Let me start with the starting design and how it sits. The target was arsenate reductase from Rhodobacterales, possibly one domain of it; enzymes of this name reduce arsenate to arsenite.

Target sequence: MKIYGLKNCDTCRKALKSMEGSLMVDIRTDGMPEGLLEQAYAQFGSKLLNTRSTTWRGLSEEERGGEPLALLRAHPALMKRPLIERDGELFLGWDQNTRAALGVS

The binder was a minibinder of 90 residues, built from helices.

Starting design: SKEKVEELFYKVKEYFIKERKRLKKEGKYDMYNMQDIVFNFAEKEAKKLGLSKKQLFFVMKFFEEYREMGDEELEEKEKDLEKRFLKALQ

Backbone model:
């Protein structure tokens, strides 16, 4: 089970502590497997994008209208986190629904 | 001016810390909504100070990584945030 996020993200650390045997992957330093980001975008669509970040607000209209996967590769901070992968399944965030689905309270 | 950029930074820092505590106490804290709230505050204050969009983003970039920290880490790193900003402002 892998947790894709940022090392300074408190929510990602909470997920890591709650799921024994999981590994954190820092998406800024370690990147994401090529197919995983495509799978995440196919499943979550625009929900994967953090459009409230300073990074997003700093993009031009042309950049924001560009191809979403290219944006996420160029700007890892735009990806909402944690993105949790377990046995090929993907989960986004650490809300009550995600915790219940993963068997965590 | 550097003085007004510094003024914006301290206004945003004060607001960021205070609003974060308020929302957590009310059980309404959400990291993504917080980003929006703080940015909107900062944008309004920047306009009052006559600062450019570029100067607004210069200040806001310093908060981007700190917004994700837990309360204990943020308390430890608050002086680090100020030090990094002042060094970059020079």
């Amino acid at each position: 089970m892998k947790i894709y996020g940022l090392k300074n993200c408190d929510t990602c650390r909470k997920a890591l502590k709650s799921m024994e045997g999981s590994l954190m992957v820092d998406i800024r330093t370690d990147g994401m497997p090529e197919g995983l980001l495509e799978q995440a975008y196919a499943q979550f669509g625009s929900k994967l994008l953090n459009t409230r970040s300073t990074t997003w607000r700093g993009l031009s209209e042309e950049e924001r209208g560009g191809e979403p996967l290219a944006l996420l590769r160029a700007h890892p901070a735009l990806m909402k986190r944690p993105l949790i992968e377990r046995d090929g399944e993907l989960f986004l965030g650490w809300d009550q629904n995600t915790r219940a689905a993963l068997g965590v309270s | 001016s550097k003085e007004k950029v510094e003024e914006l930074f301290y206004k945003v820092k004060e607001y960021f810390i205070k609003e974060r505590k308020r929302l957590k106490k009310e059980g309404k804290y959400d990291m993504y909504n917080m980003q929006d709230i703080v940015f909107n505050f900062a944008e309004k204050e920047a306009k009052k100070l006559g600062l450019s969009k570029k100067q607004l983003f210069f200040v806001m970039k310093f908060f981007e990584e700190y917004r994700e920290m837990g309360d204990e880490e943020l308390e430890e790193k608050e002086k680090d945030l100020e030090k990094r900003f002042l060094k970059a402002l020079q």

Two binder helices did most of the work. On helix 2, Y32 packed on the target's N50 and K80 and hydrogen-bonded to the backbone of R81. N33 and Q35 reached the target's R52 and N50, Q35 also bonding to the backbone of S53, while D36 formed a salt bridge with R57 and F39 packed on that same arginine. On helix 3, F57 packed on the target's T54, R57 and G58. E64 hydrogen-bonded to T54 and T55, through both their side chains and their backbone, and E68 packed on C9 and paired with R81. From helix 4, E73 formed a salt bridge with the target's R13. Notice how much positive charge the target shows here: R13, R52, R57, R64, K80 and R81.

Nothing here was measured: the structures are predictions, and each effect on binding is a computed call, based on how a structure prediction model scored the interface.

### Variant 1: D36S

The first edit, D36S on helix 2, was predicted to leave binding about where it was, so the starting design remained the parent sequence. D36 had packed on the target's R52 and held a salt bridge with R57. S36 kept only a hydrogen bond to R57. Trading a charge for a small polar group cost nothing visible, which suggests that this salt bridge added little to the predicted binding.

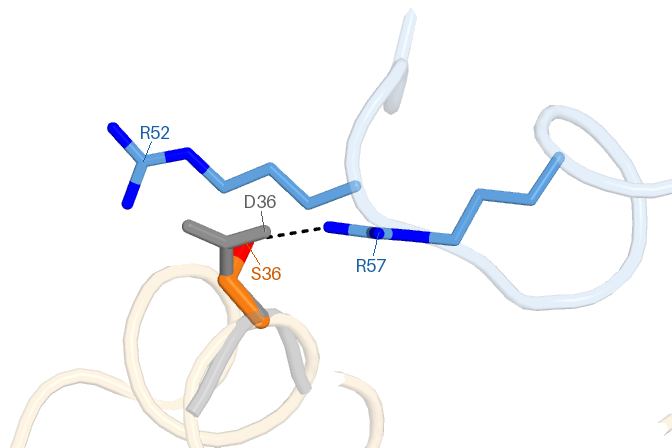
D36S beside the target's R52 and R57, with the old side chain in gray, the new one in orange and the target's residues in blue. Throughout, dashed lines are the polar contacts of just the one model drawn; only those that persist from model to model count as bonds in the text.

### Variant 2: D36E, F39V, E64R, M69Y

These four edits together gave a large predicted loss, and the parent sequence stayed as it was. The model no longer placed the binder with any confidence, so there are no new contacts to read. Before the change, E64 bonded to the target's T54 and T55, F39 packed on R57, D36 paired with R57, and M69 made only slight contact with N8 and D10. E64R reversed a charge on a surface already rich in arginine, a plausible source of trouble, but four edits at once leave the blame unassigned.

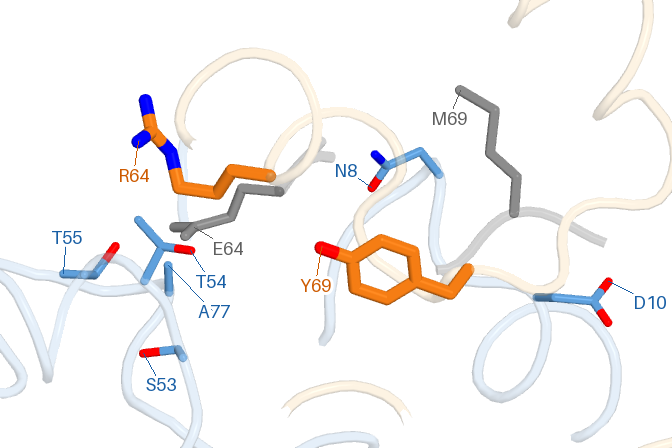
E64R and M69Y, with the variant laid onto the earlier design's pose, near the target's N8, D10, T54 and T55.

### Variant 3: E64L

E64L, made alone, ranked far worse, and the parent sequence was kept. E64 sat on helix 3, where it hydrogen-bonded to the side chains and backbone of the target's T54 and T55. Leucine is of similar size but cannot form those bonds, and the confident pose disappeared. The likely lesson is that this spot needs a polar partner for the two threonines.

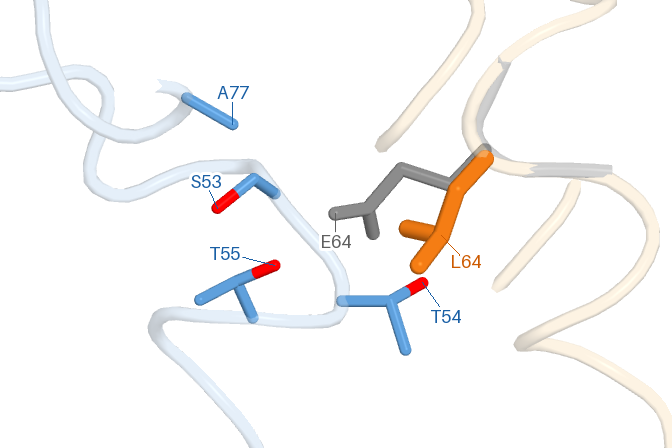
E64L near the target's S53, T54, T55 and A77.

### Variant 4: F57I, M69L, E72K, K83E

This set of four was predicted to stabilize the complex, and it became the new parent sequence. I57 packed on the same target residues as F57 had: T54, R57 and G58. L69, in the loop after helix 3, now packed on N8, where M69 had made only slight contact. Positions 72 and 83, both on helix 4, had no steady contact before or after. Elsewhere, the binder's M60 came to rest on T54 and E64 on T55. A closer fit around the threonines may have helped, though no single edit can claim the gain.

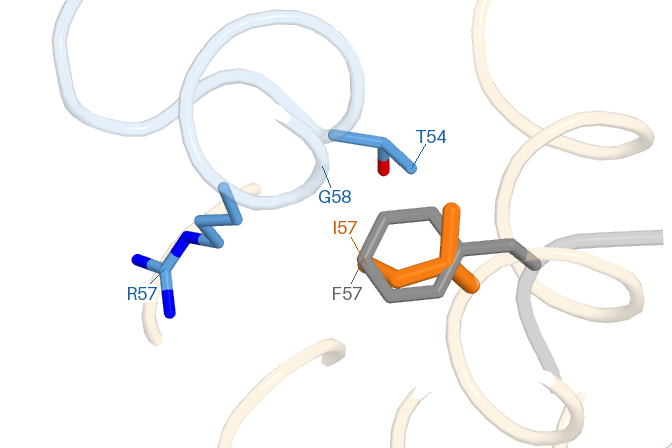
F57I against the target's T54, R57 and G58.

### Variant 5: D36S, N40D, K53E, E68K

Here came another large predicted loss, and the parent sequence from variant 4 stood. Once more no trustworthy pose emerged. In the parent sequence, D36 formed salt bridges with the target's R52 and R57, N40 lightly touched R57, K53 hydrogen-bonded to the backbone of R57, and E68 paired with R81. D36S had been harmless by itself in the starting design, so suspicion shifts to the other three. E68K would set a positive charge near the target's R81, where like charges repel, but nothing here isolates it.

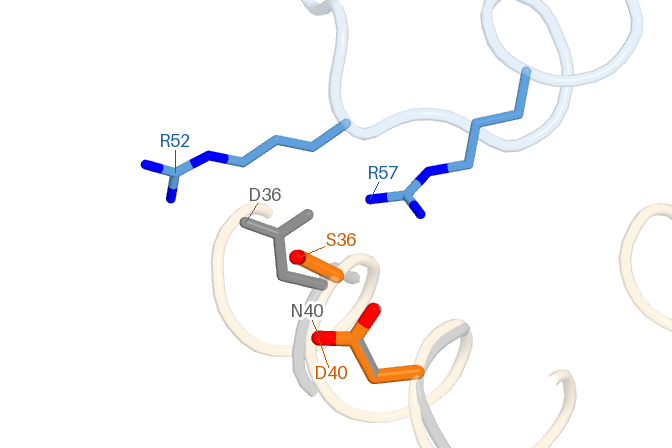
D36S and N40D, with the variant laid onto the earlier design's pose, near the target's R52 and R57.

### Variant 6: I57Y

I57Y ranked worse than the parent sequence and was not carried forward. Tyrosine did gain something, a hydrogen bond to the backbone of the target's R57, and it still packed on R57 and G58. But it no longer packed on T54, and its neighbors M60 and K61 lost their packing there too, as E64 did on T55. The bulkier side chain probably disturbed a snug patch, and one new bond did not make up for it.

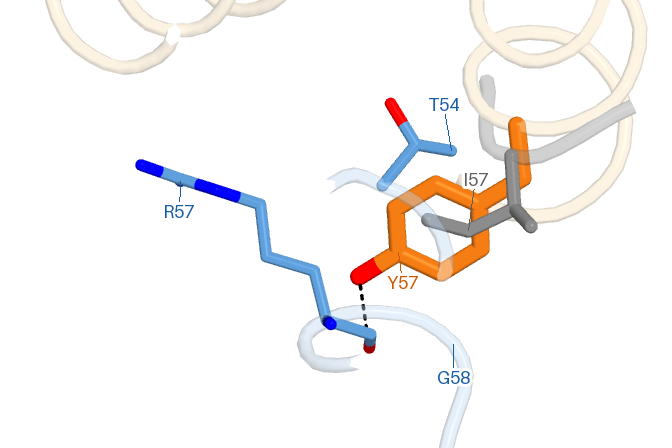
I57Y beside the target's T54, R57 and G58.

### Variant 7: F39M

F39M was a predicted loss as well, so F39 stayed in the parent sequence. On paper the contacts looked richer: M39 packed on both T54 and R57 of the target, where F39 had packed on R57 alone, and the binder's E43 gained a salt bridge with R57. Against that, E64 no longer packed on T55. The list of contacts does not account for the drop. One possibility is that an aromatic ring suits the arginine better than a flexible chain does.

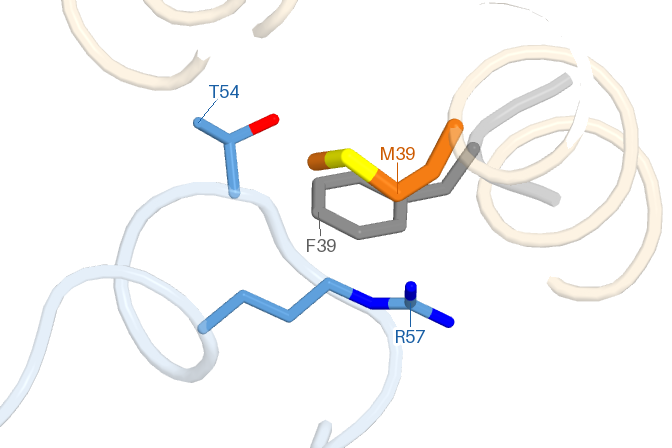
F39M near the target's T54 and R57.

### Variant 8: Y32D, Q35D, K61Y, E65L

With these four edits the complex was predicted to be destabilized, and the parent sequence did not change. D32 gained a salt bridge with the target's K80, packed on R52 and made a hydrogen bond to R52 from its own backbone. It gave up Y32's packing on N50 and its bond to the backbone of R81. D35 kept the packing on R52 but lost the hydrogen bonds to N50 and the backbone of S53. Y61 still packed on T54, and L65 bonded to N8 through its backbone. More negative charge facing a positive surface was evidently not enough, perhaps because the shorter side chains gave up reach.

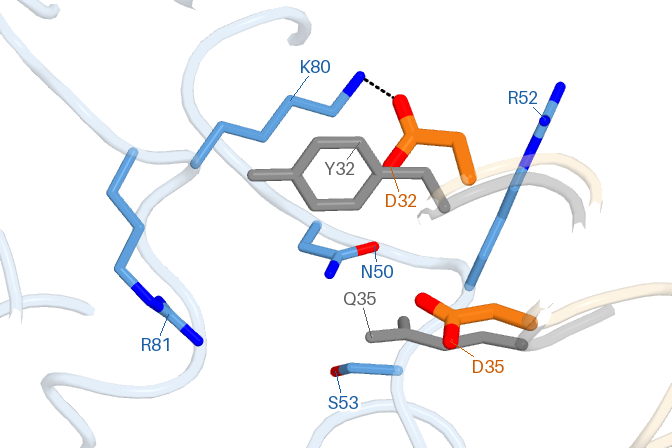
Y32D and Q35D near the target's N50, R52, S53, K80 and R81.

### Variant 9: F39M, E64N, E65I, L69Q

This group ranked far worse, and the parent sequence held. The predicted binder moved to a different place on the target. M39 now packed on the target's Q43, N64 on the target's Y41 and L69, and I65 brushed Y41, E67 and P68. The binder's own Q69 had no steady contact. Asparagine is polar like glutamate but shorter and uncharged, so it may not replace E64 at the threonines; still, F39M had already cost something by itself, and the four effects cannot be separated.

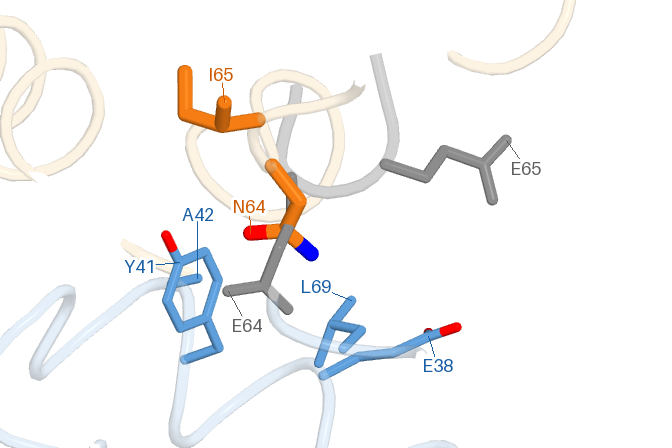
E64N and E65I, with the old binder laid onto the new pose, near the target's E38, Y41, A42 and L69.

### Variant 10: V38L, E76K, D80E

These edits made no real difference to the ranking, so the parent sequence was left alone. None of the three positions, one on helix 2 and two on helix 4, touched the target steadily before or after. The one recorded change was indirect: the binder's E73 lost its salt bridge with the target's R13. Since the ranking held, that salt bridge was probably worth little.

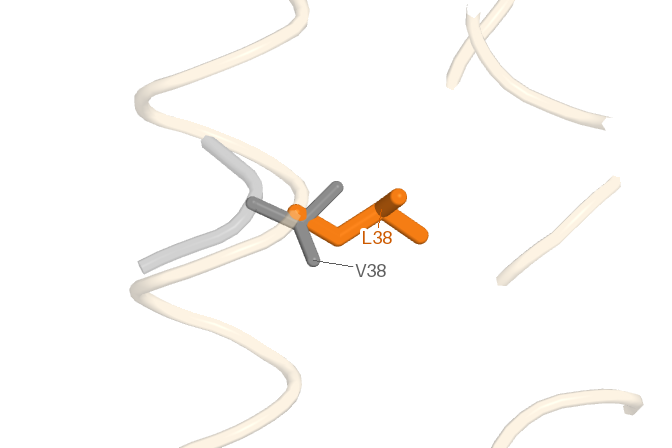
V38L, with no target residue close enough to be drawn.

### Variant 11: D36R, E64I, E73F

The result was a heavy predicted loss, with the parent sequence retained and no dependable pose. D36 and E73 had both paired with target arginines, and E64 had held T54 and T55. E64I again put a greasy side chain where E64L alone had been enough to lose the pose, so it is a strong suspect. D36R, which faced R52 and R57 with a like charge, may have added to the harm.

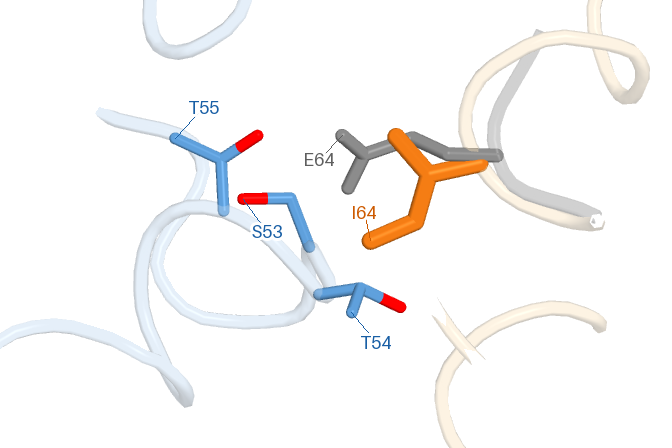
E64I, with the variant laid onto the earlier design's pose, near the target's S53, T54 and T55.

### Variant 12: R67I

R67I, a lone edit on helix 3, was a predicted gain and gave a new parent sequence. R67 had only grazed the target's T54, and I67 had no steady contact at all. The binder's D36 even lost its salt bridge with R52, keeping the one with R57. So the contacts do not explain the improvement. In the starting design R67 had lain close to the target's R81, and removing a like charge from that area is one possible reason.

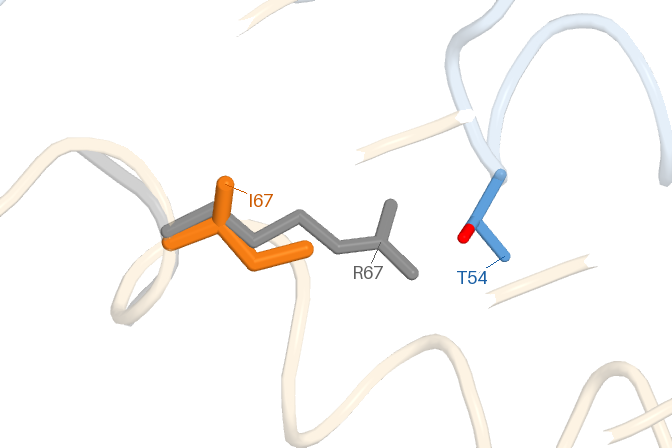
R67I near the target's T54.

### Variant 13: D36S, V38L, E73I

This trio ranked better, and all three edits entered the parent sequence. S36 only grazed the target's R52 and R57, where D36 had packed and paired. L38 still touched nothing. On helix 4, I73 gave up the salt bridge with R13 and packed on N8 and R13 instead, while Q35 began packing on S53. D36S had been neutral alone in the starting design, and V38L had sat in a neutral group, so the new packing at I73 is the likeliest source. That remains an inference, as E73I was not tried alone.

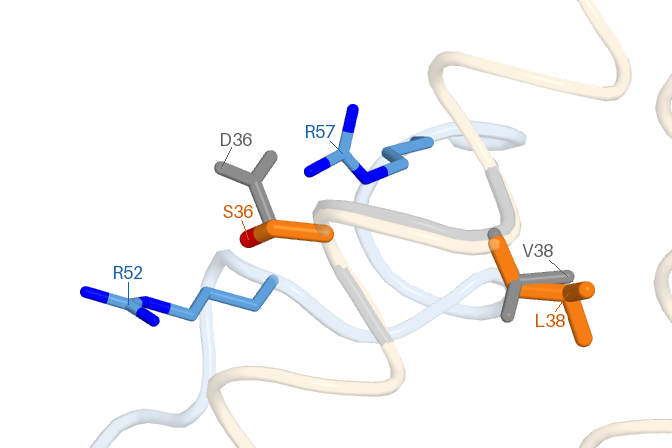
D36S and V38L near the target's R52 and R57.

### Variant 14: S36D, F39W, Q55E

The three edits left the prediction essentially level, and the parent sequence was kept. D36 regained packing on R52 and salt bridges with both R52 and R57, yet the ranking did not rise. W39 packed on R57 just as F39 had, and position 55 touched nothing steadily either way. The restored charge pairs seem to have been worth little overall, in keeping with variant 1.

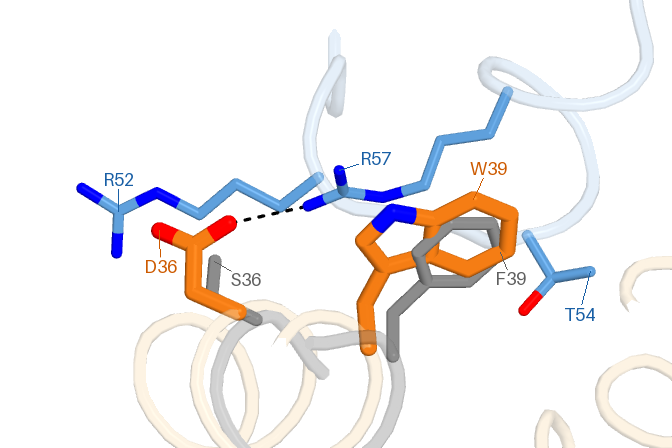
S36D and F39W near the target's R52, T54 and R57.

### Variant 15: F39W, I57E, K61T, E64L

Together these were predicted to destabilize the complex severely, so the parent sequence remained. The pose was lost. I57 had packed on T54, R57 and G58, K61 on T54, and E64 had bonded to T54 and T55. E64L had already been enough to do this in the starting design, and it probably weighed heavily here. I57E also put a charge where a greasy side chain had packed, but its share is unknown.

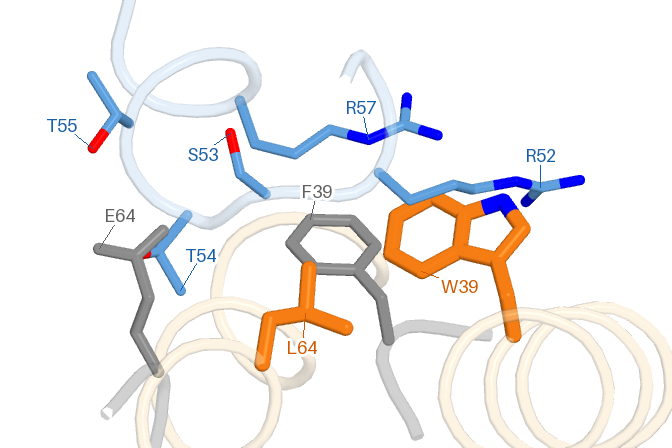
E64L and F39W near the target's R52, S53, T54, T55 and R57.

### Variant 16: Y32D, Q35I, I73E

A large predicted loss followed from this combination, and the parent sequence was unchanged. No firm pose survived. Y32 and Q35 had anchored helix 2 through N50, R52, S53, K80 and the backbone of R81, while I73 had packed on N8 and R13. Isoleucine cannot make Q35's side-chain hydrogen bond to N50, which may have hurt, but the three edits were never separated.

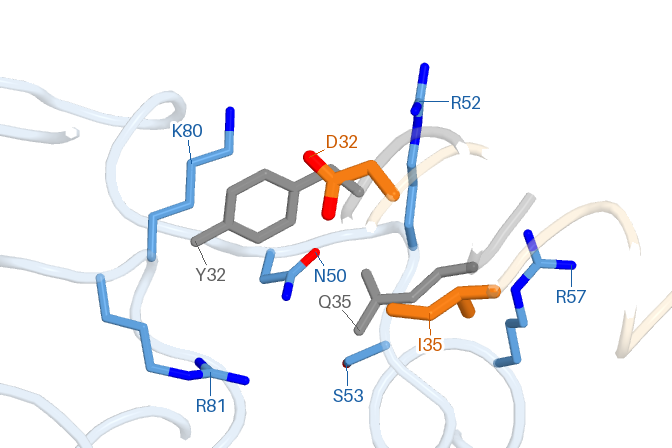
Y32D and Q35I near the target's N50, R52, S53, K80 and R81.

### Variant 17: Y32F, N33L, F39H

This set ranked far worse, leaving the parent sequence in place, even though most contacts survived. F32 still packed on N50 and K80 but lost the hydrogen bond to the backbone of R81. L33 grazed R52 as N33 had. H39 packed on R57 and added a hydrogen bond to it. The one clear loss was the tyrosine's bond, which may have mattered, though it hardly seems enough to explain so large a drop.

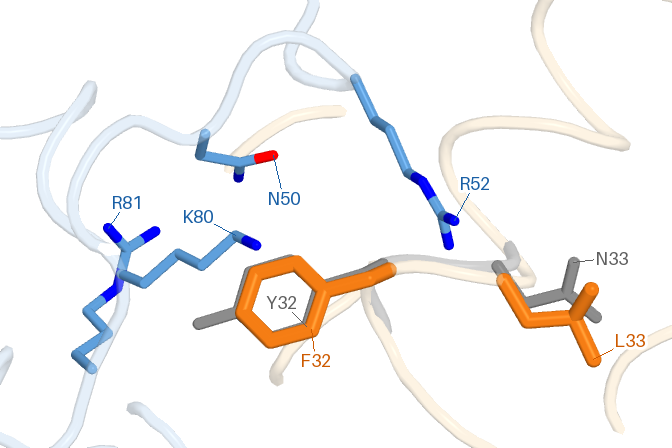
Y32F and N33L near the target's N50, R52, K80 and R81.

### Variant 18: E68Q

E68Q was predicted to bind about as well as the parent sequence, which was kept. Q68 still packed on C9 and kept its backbone-to-backbone hydrogen bond with D10. Its salt bridge with R81 became a hydrogen bond, and the binder's E65 picked up a salt bridge with the target's R28. A neutral side chain of similar size seems to serve here as well as a charged one.

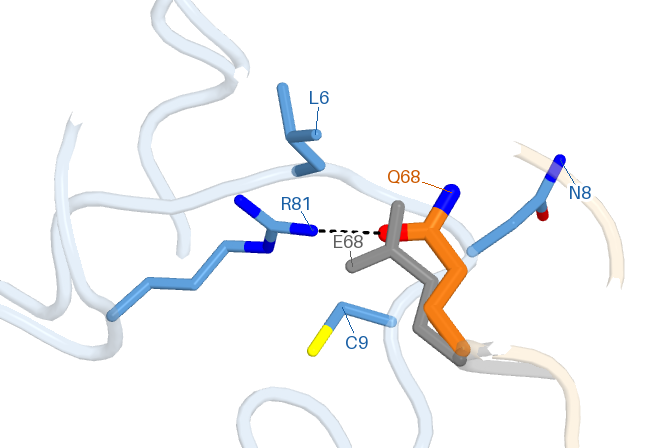
E68Q near the target's L6, N8, C9 and R81.

### What this target wants from a binder

The best design overall was the parent sequence set by variant 13, predicted to rank far better than the starting design.

Final design: SKEKVEELFYKVKEYFIKERKRLKKEGKYDMYNMQSILFNFAEKEAKKLGLSKKQLIFVMKFFEEYIELGDKILEEKEKDLEERFLKALQ

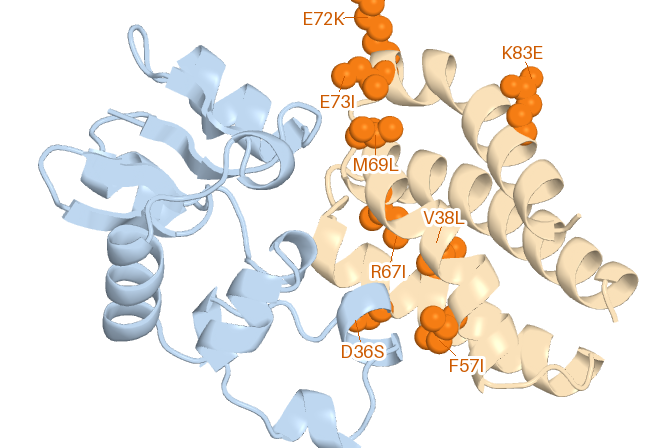
The whole final complex, with the target in pale blue, the binder in pale orange and the side chains that differ from the start as orange spheres.

The predictions favor keeping glutamate at position 64, bonded to the target's T54 and T55. Leucine alone lost the pose, and every group that changed this residue ranked far worse. Next to it, position 57 favors a compact greasy side chain: isoleucine beat tyrosine directly, though its advantage over phenylalanine rests on a group of edits.

Position 39, against R57, favors a large aromatic. Methionine alone was worse, and tryptophan, in a neutral group, brought no gain. Y32 and Q35 look worth keeping for their packing and hydrogen bonds around N50 and the backbone of R81, but they were only ever changed in company.

Charge pairs with the arginines mattered less than one might expect. Serine did as well as aspartate at position 36, and glutamine as well as glutamate at 68. At 73, packing by isoleucine came with a gain, and at 69 so did leucine, each within a group. R67I helped by itself, for reasons the contacts leave open.

As for what to avoid, the predictions speak most clearly against a greasy side chain at 64. They also hint, only through grouped edits, against adding positive charge at 36, 64 or 68, where the target is already positive.